Substitutions in a minibinder against CcmA

The target was the cell shape determination protein CcmA, from unclassified Chloroflexota, or possibly one domain of it.

Target sequence: MAIPQGSNVRADEIIETSIGSSVSMQGILKAEGNIRIDGLFEGKIETAGNVIVGRTGAVAADIVARNVLVAGKVKGNIQAHDRLEIIASGKVLGDIEAITLYIEEGGRHHGQTRMAGDEDADQFLLEGPR

Starting binder sequence: SDDFVKFDVRGKNHKKDGRPVVDVEATLEIEKDGKVQPPQVIKFQASEAVRVEDFPGNYRLTITVTPDPDDPDKLKVRAKLEKLKKHN

Every structure and binding outcome here came from prediction, and none was measured.

Step 1. Q40H, in the binder's third strand, left the ranking about where it was. Neither glutamine nor histidine made steady contact with the target, so the starting design remained the parent sequence.

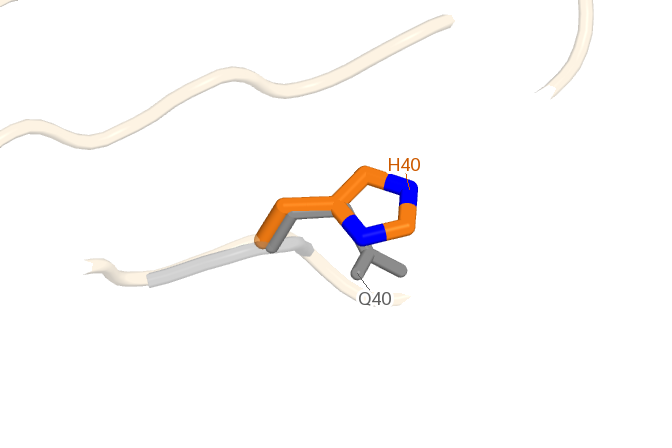
Q40H, with no target residue near enough to draw; close-ups show the old side chain in gray, the new one in orange and target residues in blue. The close-ups each come from a single predicted structure, whose polar contacts are dashed; the text goes by what most predictions agree on, which may be fewer bonds.

Step 2. D3E, in the first strand, ranked higher. Asp3 had grazed the target's Thr113, Arg114 and Met115; the longer, equally acidic Glu3 grazed only Thr113 and Arg114. The binder's Phe7 also stopped packing against the target's Leu101. These contacts did not explain the gain, but the variant became the parent sequence.

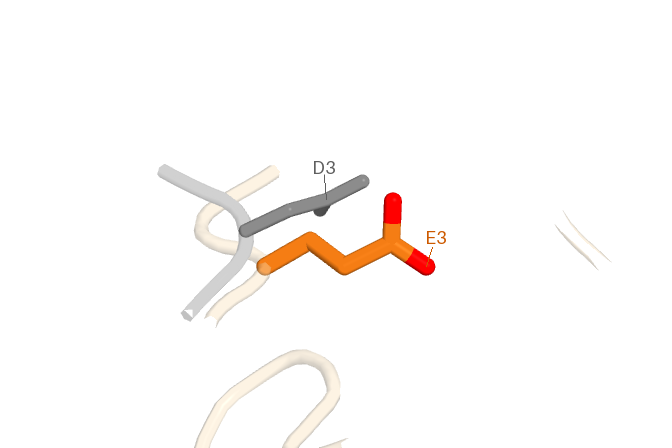
D3E, with no target residue close enough to appear.

Step 3. R10H in the first strand and E82T in the sixth made no appreciable difference. His10, like the arginine, only brushed the target's Glu105. Glu82 had skimmed target residues Ile99, Thr100 and Met115, whereas the shorter Thr82 settled against Thr100, and the binder's Val77 gained packing with Glu105. Despite the added packing, neither substitution was kept.

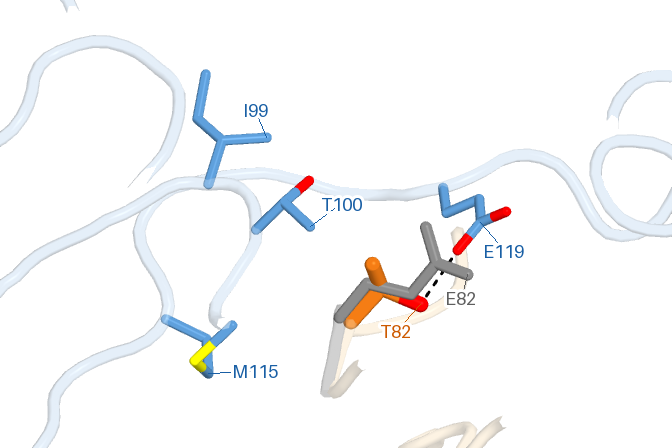
E82T, with the old binder laid onto the new pose, beside target residues Ile99, Thr100, Met115 and Glu119.

Step 4. With V5R in the first strand and Y59N in the fifth, the design ranked far lower. In the parent sequence, Val5 had packed against the target's Thr113 and hydrogen-bonded to it backbone to backbone, while Tyr59 lay against the target's Met115. The variant could not be placed on the target with confidence and was dropped. Exchanging a compact hydrophobic group for a long charged one, or an aromatic ring for a small amide, could each have spoiled that fit.

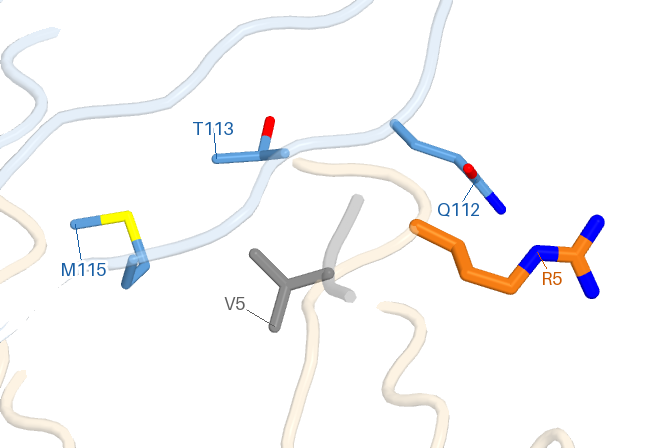
V5R, laid onto the earlier design's pose, with target residues Gln112, Thr113 and Met115.

Step 5. K6E in the first strand, E48R in a loop and R78K in the sixth strand together ranked lower. Lys78 preserved the arginine's salt bridge to the target's Glu85 and its packing against Tyr102 and Glu104. Binder position 6 still grazed the target's Gly111, position 48 still lacked a steady partner, and the binder's Lys83 gained packing with the target's Met115. Nothing in these contacts accounted for the decline, and the parent sequence stood.

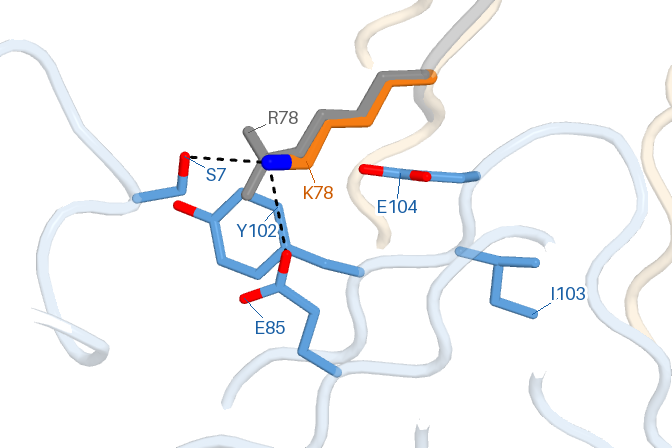
R78K beside target residues Ser7, Glu85, Tyr102, Ile103 and Glu104.

Step 6. G11A in the first strand and E31T in the second moved the design higher. Alanine's methyl group packed against the target's Glu105, which glycine had only brushed, and the binder's Leu81 gained packing with the target's Leu101. Thr31 gave up the glutamate's hydrogen bond to the target's Gln112, though threonine's branched side chain generally suits a strand. This step alone could not separate the substitutions, and both entered the parent sequence.

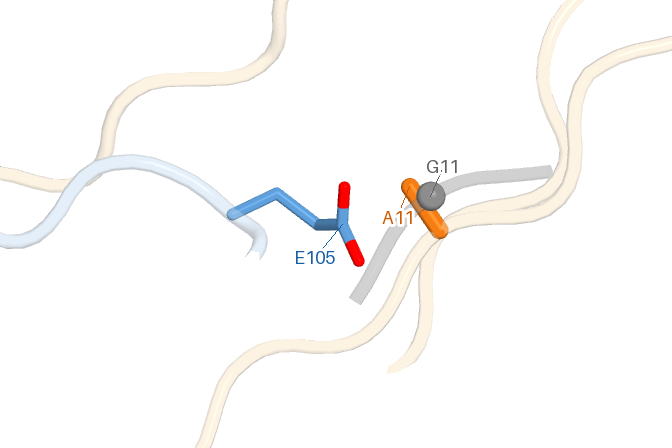
G11A next to the target's Glu105.

Step 7. The neighboring loop substitutions K85R and K86L ranked level with the parent sequence. The binder's Lys85 had rested against the target's Asp118, while Arg85 rested against Phe124 instead, apparently an even trade. Binder position 86 had no lasting contact as either lysine or leucine. Neither change was carried forward.

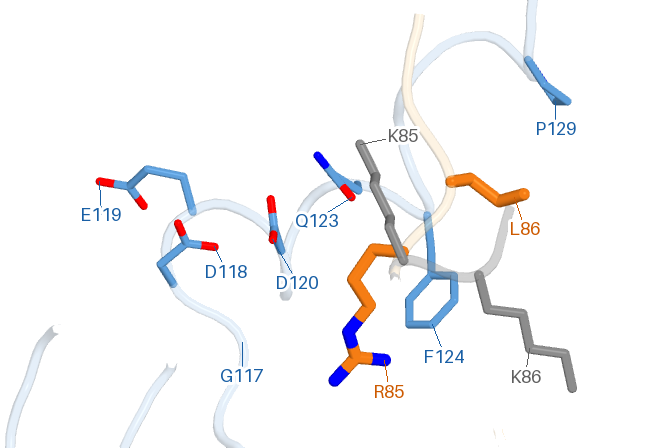
K85R and K86L with target residues Gly117, Asp118, Glu119, Asp120, Gln123, Phe124 and Pro129.

Step 8. A11G, restoring glycine in the first strand, scarcely moved the ranking. Packing against the target's Glu105 faded to a light touch at no evident cost. This suggested that the gain in step 6 owed more to Thr31 than to the methyl group. Ala11 stayed in the parent sequence.

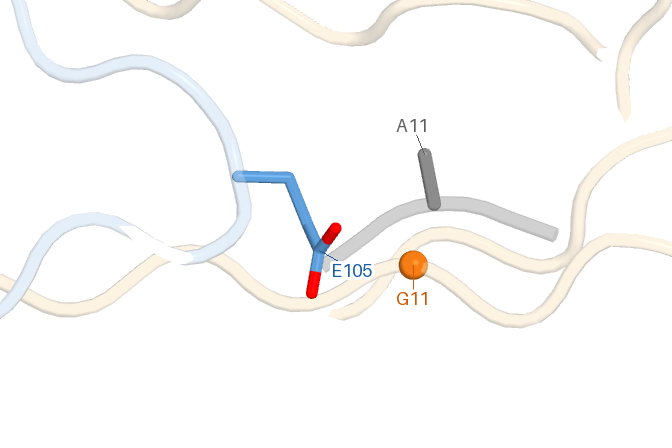
A11G beside the target's Glu105.

Step 9. S1Q at the binder's amino terminus and A11R in the first strand ranked far lower. Position 1 had no steady contact before or after. Arg11 kept the packing against the target's Glu105 and added a salt bridge to it, but the binder's Leu81 lost its packing with the target's Leu101. The bulky arginine may have shifted the fit, though it was never tried alone. A new charge pair had not guaranteed a better design, and both substitutions were discarded.

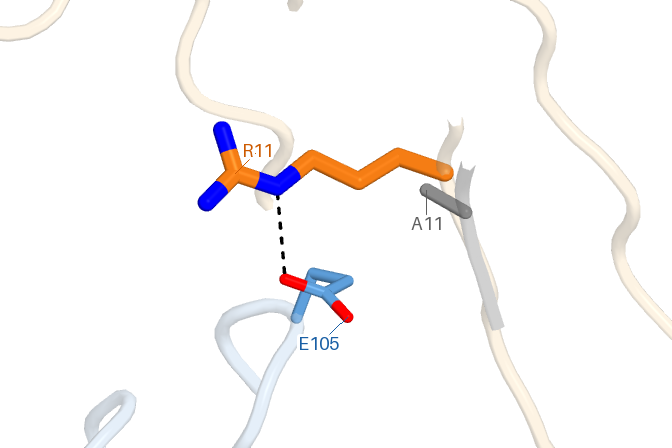
A11R and the target's Glu105.

Step 10. For Y59I in the fifth strand, with K76L and R78E in the sixth, the ranking was far lower. Tyr59 had packed against the target's Met115, and Lys76 and Arg78 had formed salt bridges to the target's Glu104 and Glu85, respectively. No reliable binding arrangement emerged for the variant, which was set aside. Removing one positive charge and reversing another beside these glutamates was a plausible cause, as was losing the aromatic ring.

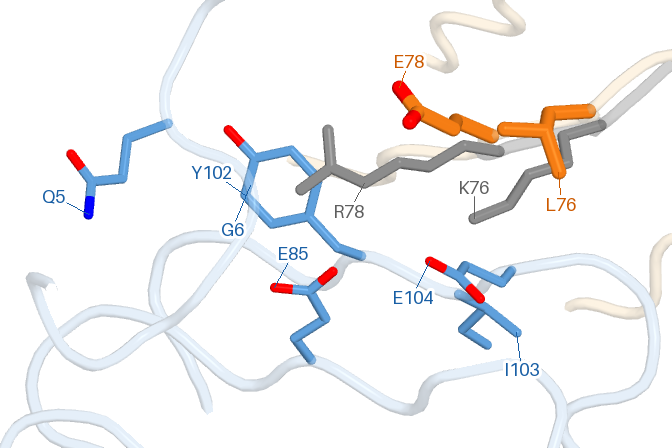
R78E and K76L, laid onto the earlier design's pose, with target residues Gln5, Gly6, Glu85, Tyr102, Ile103 and Glu104.

Step 11. K6N and F7I in the first strand, with L61V in the fifth, ranked higher. Lys6 had skimmed the target's Gly111 and Gln112; the short amide of Asn6 hydrogen-bonded to the Gly111 backbone. Phe7 had packed against the target's Ile103, whereas Ile7 only brushed it and Leu101. Position 61 had no steady target contact either way. The binder's Val5 gained a further hydrogen bond to the target's Thr113 and packing with Met115, and its Val9 gained packing with Glu105. The first strand seemed to sit more snugly, although no single substitution could be credited. All three joined the parent sequence.

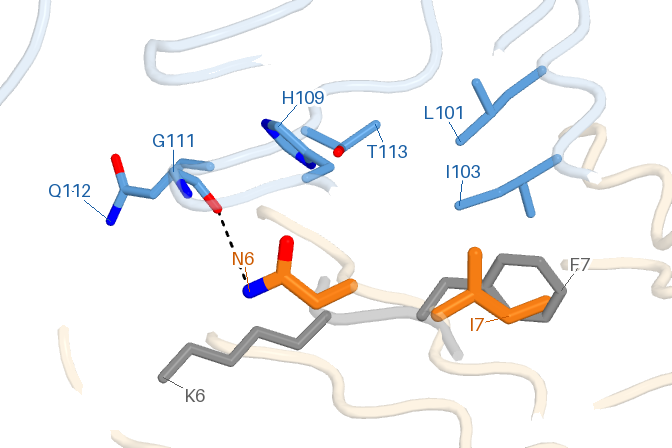
K6N and F7I among target residues Leu101, Ile103, His109, Gly111, Gln112 and Thr113.

Step 12. A11G, tried in this new background, ranked about the same. Glycine again loosened the first strand's contact with the target's Glu105, reinforcing the view that this packing counted for little. The parent sequence kept its alanine.

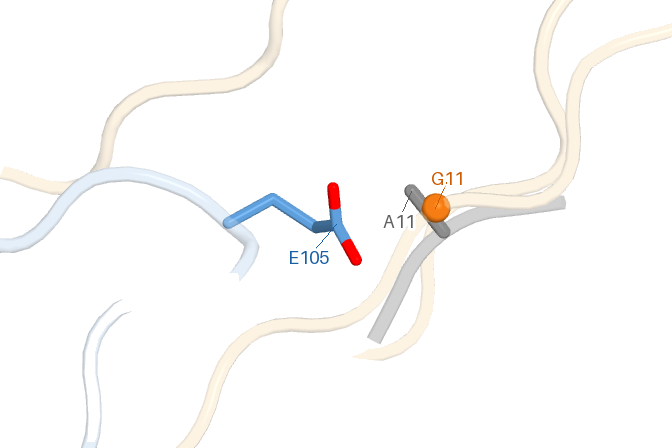
A11G with the target's Glu105.

Step 13. Combining A11G with Q45E in the third strand and E48P in a loop brought no real change in rank. Gly11 just touched the target's Glu105, where alanine had packed. Binder positions 45 and 48 had no steady partners before or after, which may explain why altered charges and a proline were tolerated. None was retained.

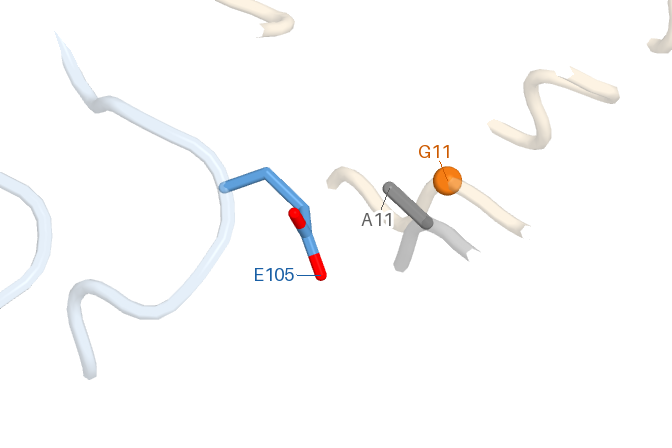
A11G alongside the target's Glu105.

Step 14. V52T, in the fourth strand, neither raised nor lowered the ranking. Threonine kept valine's branched shape while adding a hydroxyl, and neither residue engaged the target steadily. The parent sequence was unchanged.

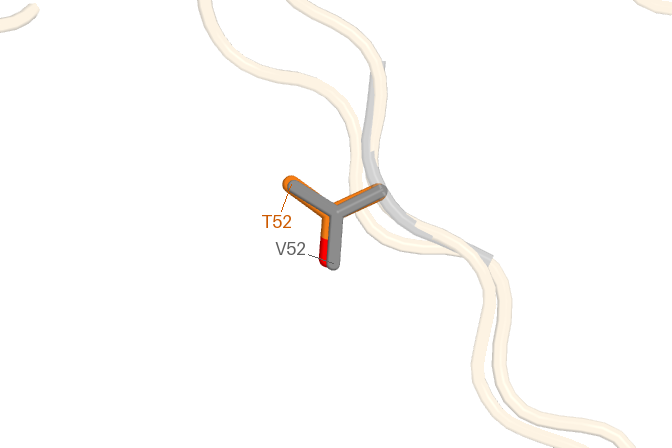
V52T, with no target residue near enough to show.

Step 15. A11G and N13Q, both in the first strand, ranked alongside the parent sequence. Glycine once more reduced packing against the target's Glu105 to a graze, and lengthening the amide at binder position 13 found no lasting partner. The pair was not adopted.

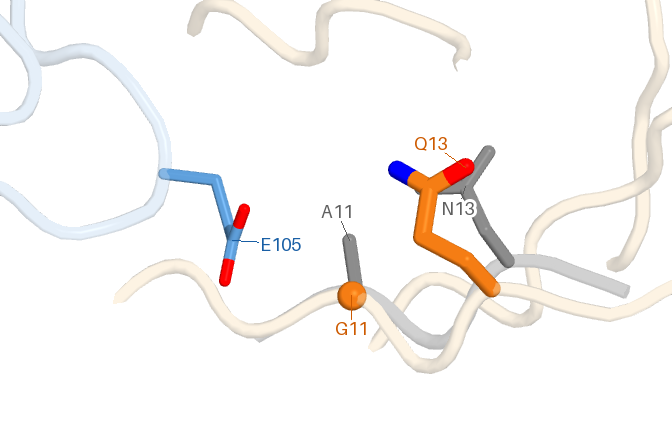
A11G and N13Q, with the target's Glu105.

Step 16. After A26V, in the second strand, the ranking held roughly steady. Neither side chain had a steady target contact, but the binder's Asn6 lost its hydrogen bond to the target's Gly111. That bond therefore appeared dispensable, at least in this variant. The substitution was not kept.

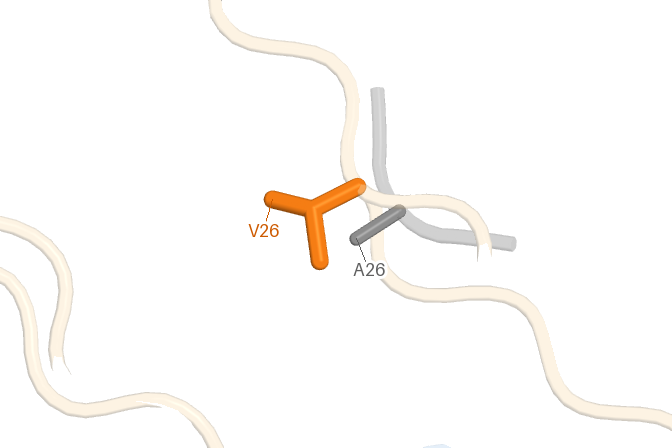
A26V, with no target residue within drawing range.

The best design was the one from step 11, carrying D3E, K6N, F7I, G11A, E31T and L61V. It ranked far higher than the start, and its interface was predicted with confidence.

Final binder sequence: SDEFVNIDVRAKNHKKDGRPVVDVEATLEITKDGKVQPPQVIKFQASEAVRVEDFPGNYRVTITVTPDPDDPDKLKVRAKLEKLKKHN

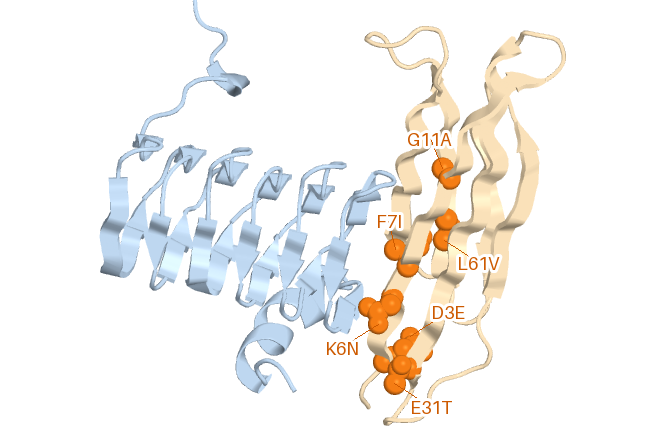
The whole final complex, with the target in pale blue, the binder in pale orange and side chains that differed from the start as orange spheres.

What the predictions favored against CcmA was strand pairing along two stretches of the target. Binder residues Val77, Ala79 and Leu81 bonded backbone to backbone with the target's Glu105, Ile103 and Leu101, and Val5 did likewise with Thr113. Hydrophobic side chains filled in around them: the binder's Val5, Tyr59 and Leu81 met the target's Met115, Phe4 lay across Gln112 to Arg114 and Phe124, and Val9 met Glu105.

Acidic parts of the target were matched by long, positive side chains. The binder's Arg78 paired with the target's Glu85, and its Lys85 with Asp118, while its Lys80 packed against Thr100 and Tyr102 and its Lys83 against Met115. Elsewhere the predictions favored glutamate at binder position 3, probably threonine at 31, and Asn6, Ile7 and Val61 as a group. Either alanine or glycine served at position 11.

The changes to avoid were arginine at binder position 5 or 11, loss of Tyr59, and loss of positive charge at 76 and 78. Each appeared only in combination with other substitutions, so those cautions remained inferences.